# Side-chain changes in a nanobody modelled against Cinorf9

A phenylalanine, the first of two adjacent ones in a loop, marked the site on the Cinorf9 protein of Streptomyces cinnamoneus. All structures and binding effects described here were computed, not measured, and may be mistaken.

Target sequence: MRKSLAVAAASAVAGLTLMAGTPANAAPAAATTVPSCVTSTFSTPFFAMVRVDMENKCTTEQRVKPSFNYELKDVPCYALQPGQKAVFSRDVIFASGYTFAGLVSC

Starting nanobody, numbered sequentially rather than by an antibody scheme: QVQLVESGGGLVQAGGSLRLSCAASGITISTNYMAWYRQDPGKQRALVARINRSGITNYDDSVKGRFTISRDNAKNTVHLQMNSLKPEDTAVYYCNAYDVDLNKNYWGQGTQVTVSS

Computed backbone of the complex, before any changes:
């Protein structure tokens, strides 16, 4: 996320295999759909509900929504400005059966 | 600052009824998740009944059809109506409130329910 792995991702692309005199031509679309600067935390703080806390620590707007191993209906898309936080919560029948699969772009 | 105060526990014979009440202050029950838990000695608290902000309820299988959770918004109070009580319903019962905005759970002090055979 904000760890040295972001540097490793740049190194992997910038392994300069593209050193035909151009900067690493790593179009953002080839890296990830949701940057690691959008953080999320999954919890089940109350019976039969799931909660995802989100924060956009990027310098640009990020449009994201939580994803789960089972589809939840009507999951909103969160248009988060730089520094903006949001909380997703949903009543579920079997909270212990839901696995948070991270954020996806929307 | 948030307080939950349970009342209505006591001793009752099997087949009888009790009505537990949880009076809340510092939190509005109509806009929060509310629940009743029970605790047996040496065990973790286990859910008995819950009610979400829209009034949707869930019950432990062992109490379905016998217990009813409800809210009285005018009195800021949540209730557990306990009918057809069995000796295995004997436990300390706790009121619980979950504030989604603060991501905090609050608990009352508990009320003893004892069902004699």
């Amino acid at each position: 996320m904000r760890k040295s792995l972001a540097v490793a991702a740049a190194s992997a692309v910038a392994g300069l295999t593209l050193m035909a005199g151009t900067p690493a031509n790593a179009a953002p679309a080839a890296a990830t759909t949701v940057p690691s600067c959008v953080t999320s935390t999954f919890s089940t703080p109350f019976f039969a509900m799931v909660r995802v806390d989100m924060e956009n620590k990027c310098t640009t707007e990020q449009r994201v929504k939580p994803s789960f191993n089972y589809e939840l209906k009507d999951v909103p898309c969160y248009a988060l400005q730089p520094g903006q936080k949001a909380v997703f919560s949903r009543d579920v029948i079997f909270a212990s059966g839901y696995t948070f699969a991270g954020l996806v772009s929307c | 600052q948030v307080q939950l105060v349970e009342s209505g526990g006591g001793l009752v014979q099997a087949g009888g009824s009790l009505r537990l009440s949880c009076a809340a202050s510092g939190i509005t029950i109509s806009t929060n998740y509310m629940a009743w838990y029970r605790q047996d000695p040496g065990k973790q608290r286990a859910l008995v009944a819950r009610i979400n902000r829209s009034g949707i309820t869930n019950y432990d299988d062992s109490v379905k059809g016998r217990f009813t959770i409800s809210r009285d918004n005018a009195k800021n109070t949540v209730h557990l109506q306990m009918n057809s009580l069995k000796p295995e319903d004997t436990a300390v019962y706790y009121c619980n409130a979950y504030d989604v905005d603060l991501n905090k759970n609050y608990w009352g002090q508990g009320t003893q329910v004892t069902v004699s055979s």

That residue, target Phe46, initially touched binder Tyr33, Ala35, Arg50 and Tyr98. On nearby strands, target Asp91 bonded with binder Tyr33, Arg50 and Asn52, while target Arg51 met the binder's CDR3 loop. Each mutant was made from the parent sequence, meaning the best design up to that point.

## N96F+V100E+D101L

In CDR3, Asn96 grazed target Phe46, the Val100 backbone hydrogen-bonded to target Arg51, and Asp101 had no lasting contact. The mutant showed improved predicted binding and became the parent sequence.

Phe96 rested against target Phe46, while Glu100 kept the backbone bond, packed against target Val87 and Ser89, and hydrogen-bonded to that serine. Leu101 remained free. As the pose shifted, binder Tyr37 replaced Leu47 against target Phe47, Ala35 left target Phe46, and Tyr33 lost its hydrogen bond to target Asp91. Aromatic packing and wider strand coverage probably outweighed these losses, although no change was tested alone.

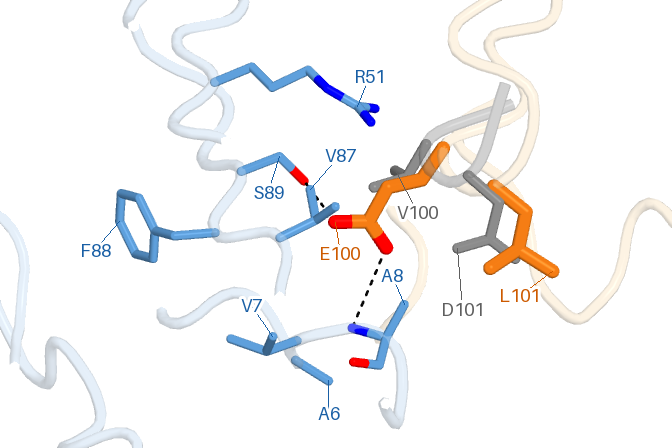
V100E+D101L near target Arg51, Val87 and Ser89, with the old binder overlaid on the new pose (old side chains gray, new ones orange, target residues blue). The close-ups each come from a single predicted structure, whose polar contacts are dashed; the discussion ignores those that don't recur across predictions.

## Y33L+S54A

Tyr33 in CDR1 lay against target Phe46, Met49 and Asp91; Ser54 in CDR2 had no stable partner. In short, the prediction was far worse. No reliable pose emerged, perhaps because leucine could not span the surface covered by the tyrosine.

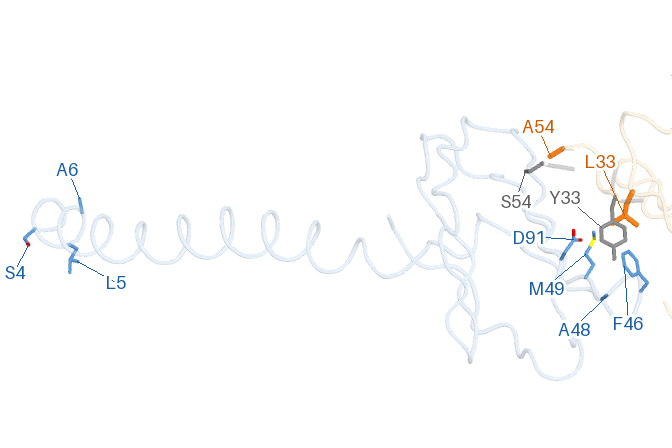
Y33L+S54A near target Phe46, Met49 and Asp91.

## R50G+N58K

In CDR2, Arg50 formed a salt bridge with target Asp91, whereas Asn58 made no consistent contact. The mutant was predicted to engage the target much less strongly than the parent sequence did. Its placement was uncertain, but glycine would leave the target carboxylate without its positive partner.

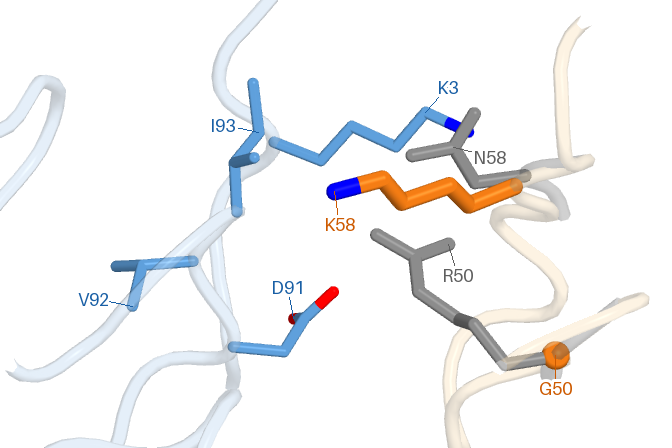
R50G+N58K overlaid on the parent pose, near target Asp91, Val92 and Ile93.

## I56L+N105D

Ile56 in CDR2 had no regular partner, and Asn105 in CDR3 hydrogen-bonded to the backbone of target Pro45. The model suggested far lower affinity than before and gave no dependable pose. Aspartate lacks the amide donor of asparagine and would probably sit poorly beside a backbone carbonyl.

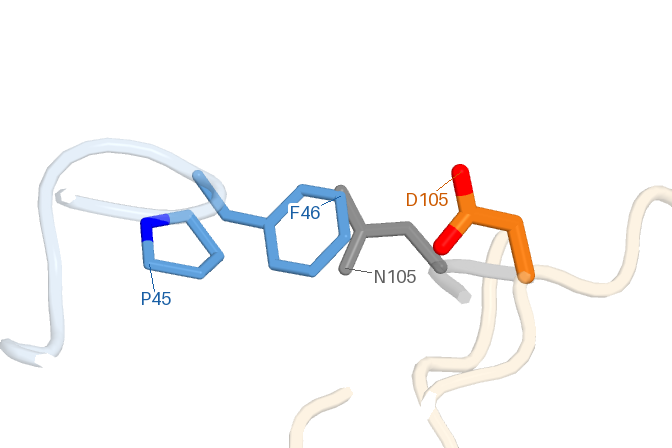
N105D beside target Pro45 and Phe46.

## N52P+R53F+Y98S

In CDR2, Asn52 hydrogen-bonded to target Asp91 and Arg53 brushed target Ser89. Tyr98 in CDR3 packed against target Pro45, Phe46 and Met49 and hydrogen-bonded to target Arg51. The mutant showed greatly reduced predicted binding, with no settled orientation. Loss of either the well-connected ring or the asparagine bond could explain this.

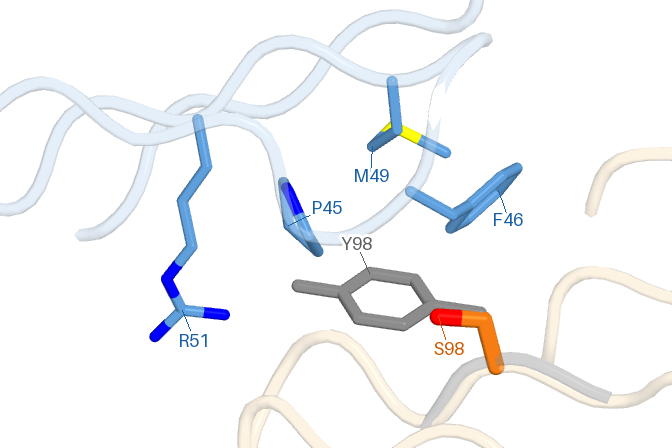
Y98S overlaid on the parent pose, near target Pro45, Phe46, Met49 and Arg51.

## Y98D+L101R+N103S

Within CDR3, Tyr98 bridged the target's loop and strand, Leu101 was free, and Asn103 leaned on target Arg51. The computed verdict was much worse. The complex was poorly defined, plausibly because a small, charged aspartate could not replace a ring on a largely nonpolar patch.

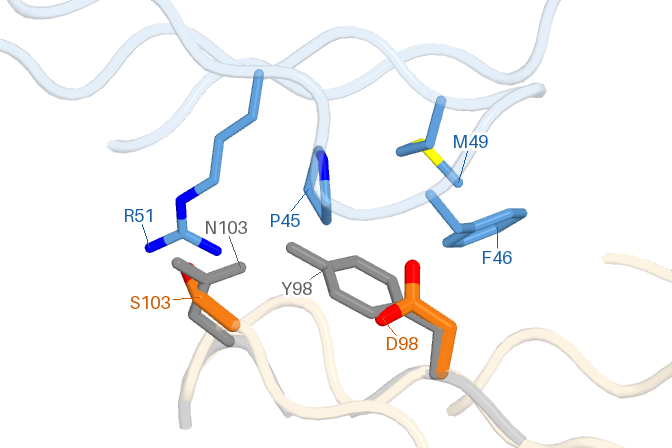
Y98D+N103S overlaid on the parent pose, near target Pro45, Phe46, Met49 and Arg51.

## S54A+E100I+L101G

Glu100 contacted target Arg51, Val87 and Ser89, while Ser54 and Leu101 lacked steady partners. Modelled engagement was far weaker than that of the parent sequence. The pose moved, and Ile100 retained only the backbone bond to target Arg51. Like the original valine, branched isoleucine apparently lacked the reach and polar tip for target Ser89; glycine may also have loosened CDR3.

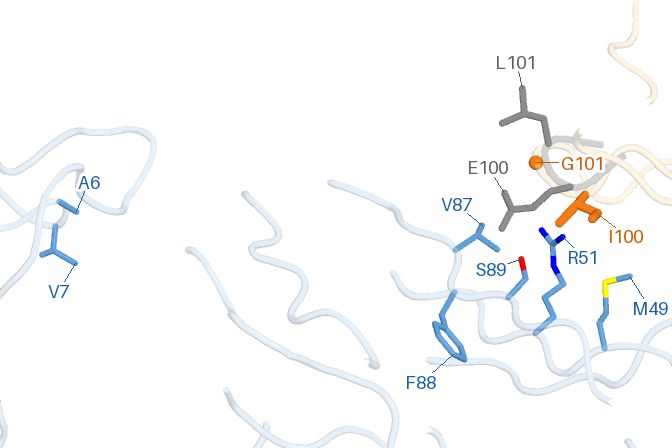
E100I+L101G near target Arg51, Val87 and Ser89.

## I56L+E100M+N103D

Ile56 had no persistent contact, Glu100 hydrogen-bonded to target Ser89, and Asn103 touched target Arg51. The model put affinity far below its previous level and could not place the binder reliably. Methionine has length but no carboxylate, which may have mattered, and an aspartate near target Arg51 evidently did not compensate.

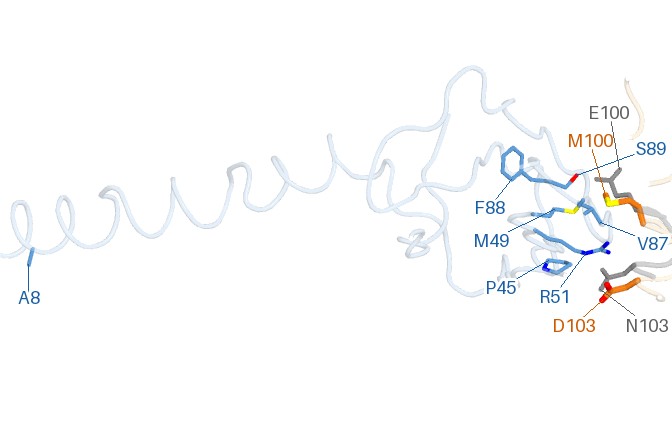
E100M+N103D near target Arg51, Val87 and Ser89.

## N52L+I56V+Y98W

Asn52 bonded to target Asp91, Ile56 was unengaged, and Tyr98 covered target Pro45, Phe46 and Met49. This mutant showed sharply reduced binding in the prediction, without a trustworthy pose. Leucine cannot supply the asparagine's hydrogen bond, and tryptophan, although aromatic, may have fitted the tyrosine's space poorly.

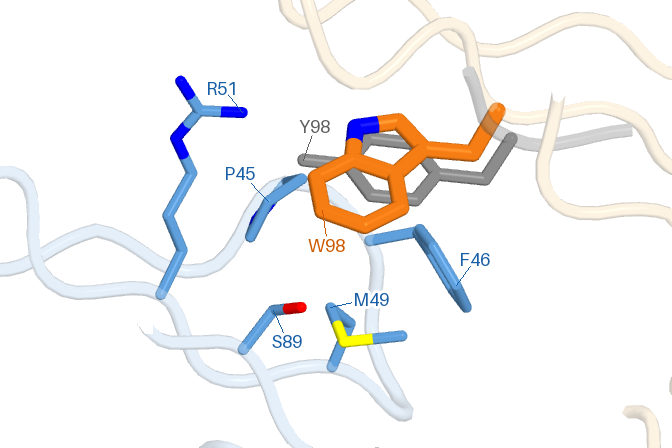
Y98W near target Pro45, Phe46, Met49 and Arg51.

## S54A+N103Y

Ser54 made no lasting contact, while Asn103 rested on target Arg51. Put briefly, the predicted result was far worse. No clear binding mode was found; tyrosine may have been too bulky beside the arginine, although S54A could have contributed.

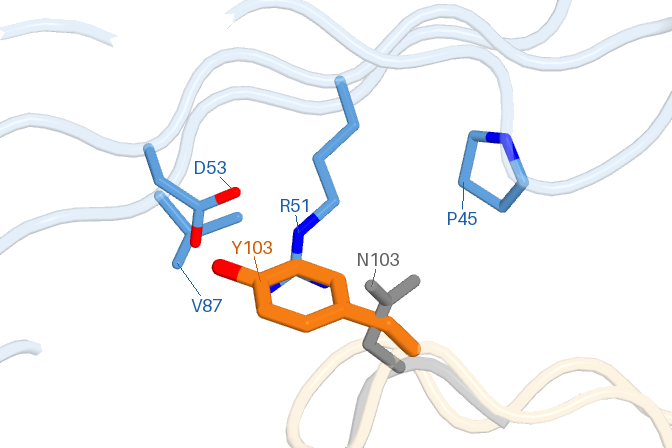
N103Y overlaid on the parent pose, near target Pro45, Arg51 and Asp53.

## I56A+F96Y

Ile56 lacked a stable partner, and Phe96 packed against target Phe46. The mutant was expected to engage the target far less strongly than the parent sequence. Its pose was unresolved, but the added hydroxyl may have been difficult to bury at a nonpolar contact.

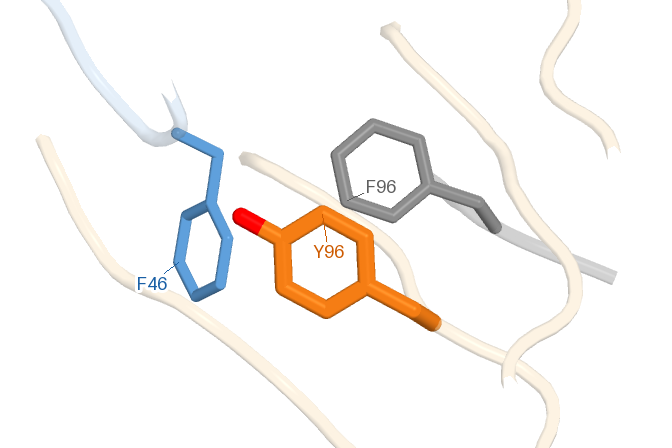
F96Y beside target Phe46.

## R53G+S54P

Arg53 only skimmed target Ser89, and Ser54 had no regular contact. The model suggested higher affinity than before, and this mutant became the parent sequence. The pose shifted, yet neither Gly53 nor Pro54 touched the target steadily, so their contacts did not explain the gain. The pair may have favored a suitable CDR2 turn.

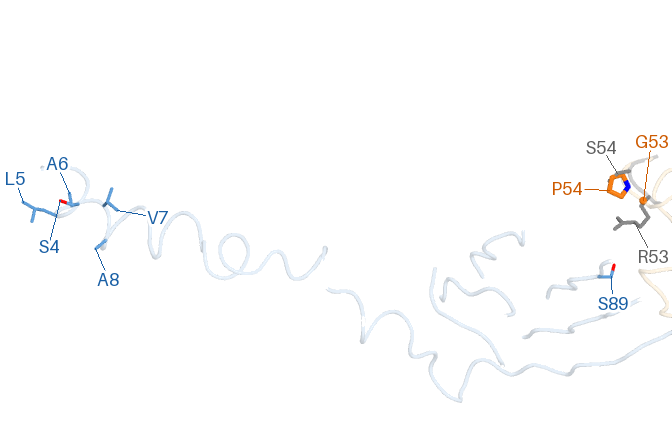
R53G+S54P near target Ser4 through Ala8 and Ser89.

## Y33T+Y98A+N103Q

Tyr33 and Tyr98 both lay against target Phe46 and Met49, and Asn103 against target Arg51. The mutant showed much poorer predicted binding and could not be positioned with confidence. Removing both rings probably stripped away much of the nonpolar interface.

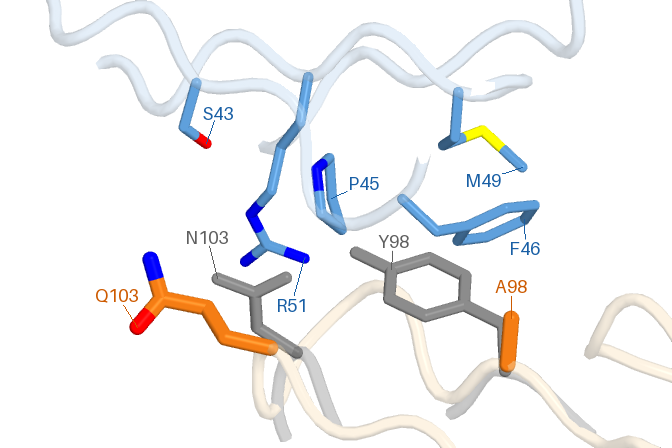
Y98A+N103Q overlaid on the parent pose, near target Pro45, Phe46, Met49 and Arg51.

## Y33W+F96L

Tyr33 and Phe96 shared target Phe46, with Tyr33 also reaching target Met49 and Asp91. In sum, the computed outcome was far worse. No convincing pose formed, possibly because enlarging one ring and removing the other spoiled the fit around target Phe46.

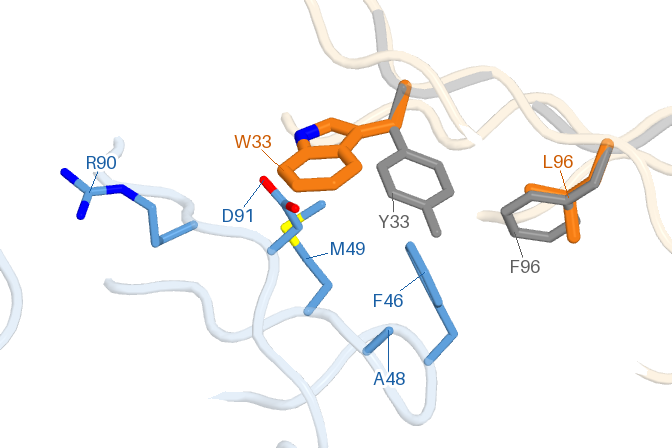
Y33W+F96L overlaid on the parent pose, near target Phe46, Met49 and Asp91.

## T57A+F96N+E100I

Thr57 in CDR2 had no consistent partner, Phe96 touched target Phe46, and Glu100 reached target Val87 and Ser89. Predicted engagement fell far short of the parent sequence.

Asn96 merely grazed target Phe46, Ile100 kept only its backbone bond to target Arg51, and binder Tyr37 left target Phe47. Binder Ala35 and Arg50 regained target Phe46, and Tyr33 its hydrogen bond to target Asp91. This partial return to the starting contacts apparently could not replace the ring and the glutamate.

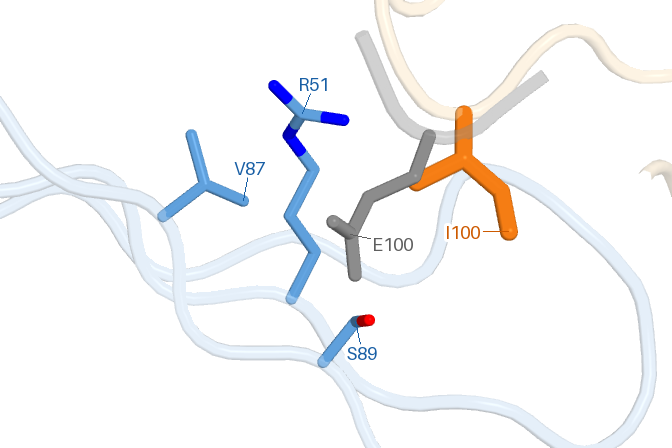
E100I near target Arg51, Val87 and Ser89.

## Y33H+R50K+F96I

Tyr33 and Phe96 packed against target Phe46, while Tyr33 and Arg50 contacted target Asp91. The model left affinity far lower than before.

His33 kept target Phe46 and Met49 but lost Asp91, and Ile96 scarcely reached target Phe46. Lys50 preserved the salt bridge, touched target Phe46 and hydrogen-bonded to the backbones of target Phe47 and Ala48. However, binder Asn52 stopped packing against target Asp91, as did Glu100 against target Val87 and Ser89. The lost packing probably outweighed the new bonds.

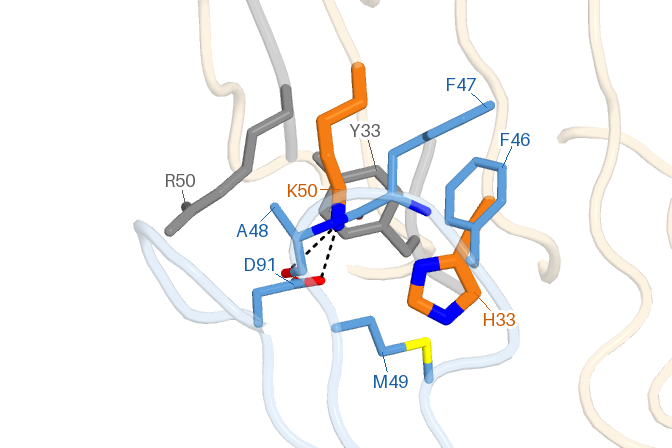
Y33H+R50K near target Phe46, Phe47, Ala48, Met49 and Asp91.

## The resulting design

The best design carried R53G+S54P+N96F+V100E+D101L. It was predicted to bind far better than the starting nanobody, with moderate confidence in its interface.

Final sequence: QVQLVESGGGLVQAGGSLRLSCAASGITISTNYMAWYRQDPGKQRALVARINGPGITNYDDSVKGRFTISRDNAKNTVHLQMNSLKPEDTAVYYCFAYDELLNKNYWGQGTQVTVSS

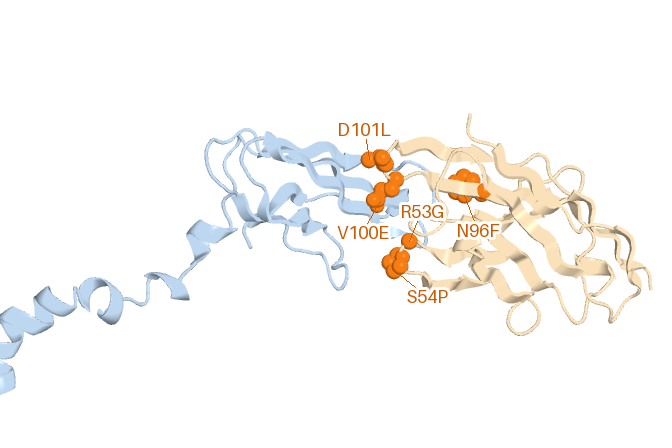
The final complex, with the target pale blue, the binder pale orange and the changed side chains as orange spheres.

The predictions favored a binder that gathered aromatic rings around the target's phenylalanine loop: Tyr33, Phe96 and Tyr98 against target Phe46, and framework Tyr37 against target Phe47. Polar partners bordered this core, with binder Arg50 and Asn52 at target Asp91, a long Glu100 at target Ser89, a compact Asn103 at target Arg51, and the Asn105 amide at the backbone of target Pro45. Gly53 with Pro54 was favored despite making no steady contact.

The predictions disfavored mutants that shrank or enlarged the three rings around target Phe46, removed partners of target Asp91, made binder position 100 nonpolar, or replaced binder Asn103 or Asn105. Because every mutant combined changes, these preferences for individual positions remained inferences.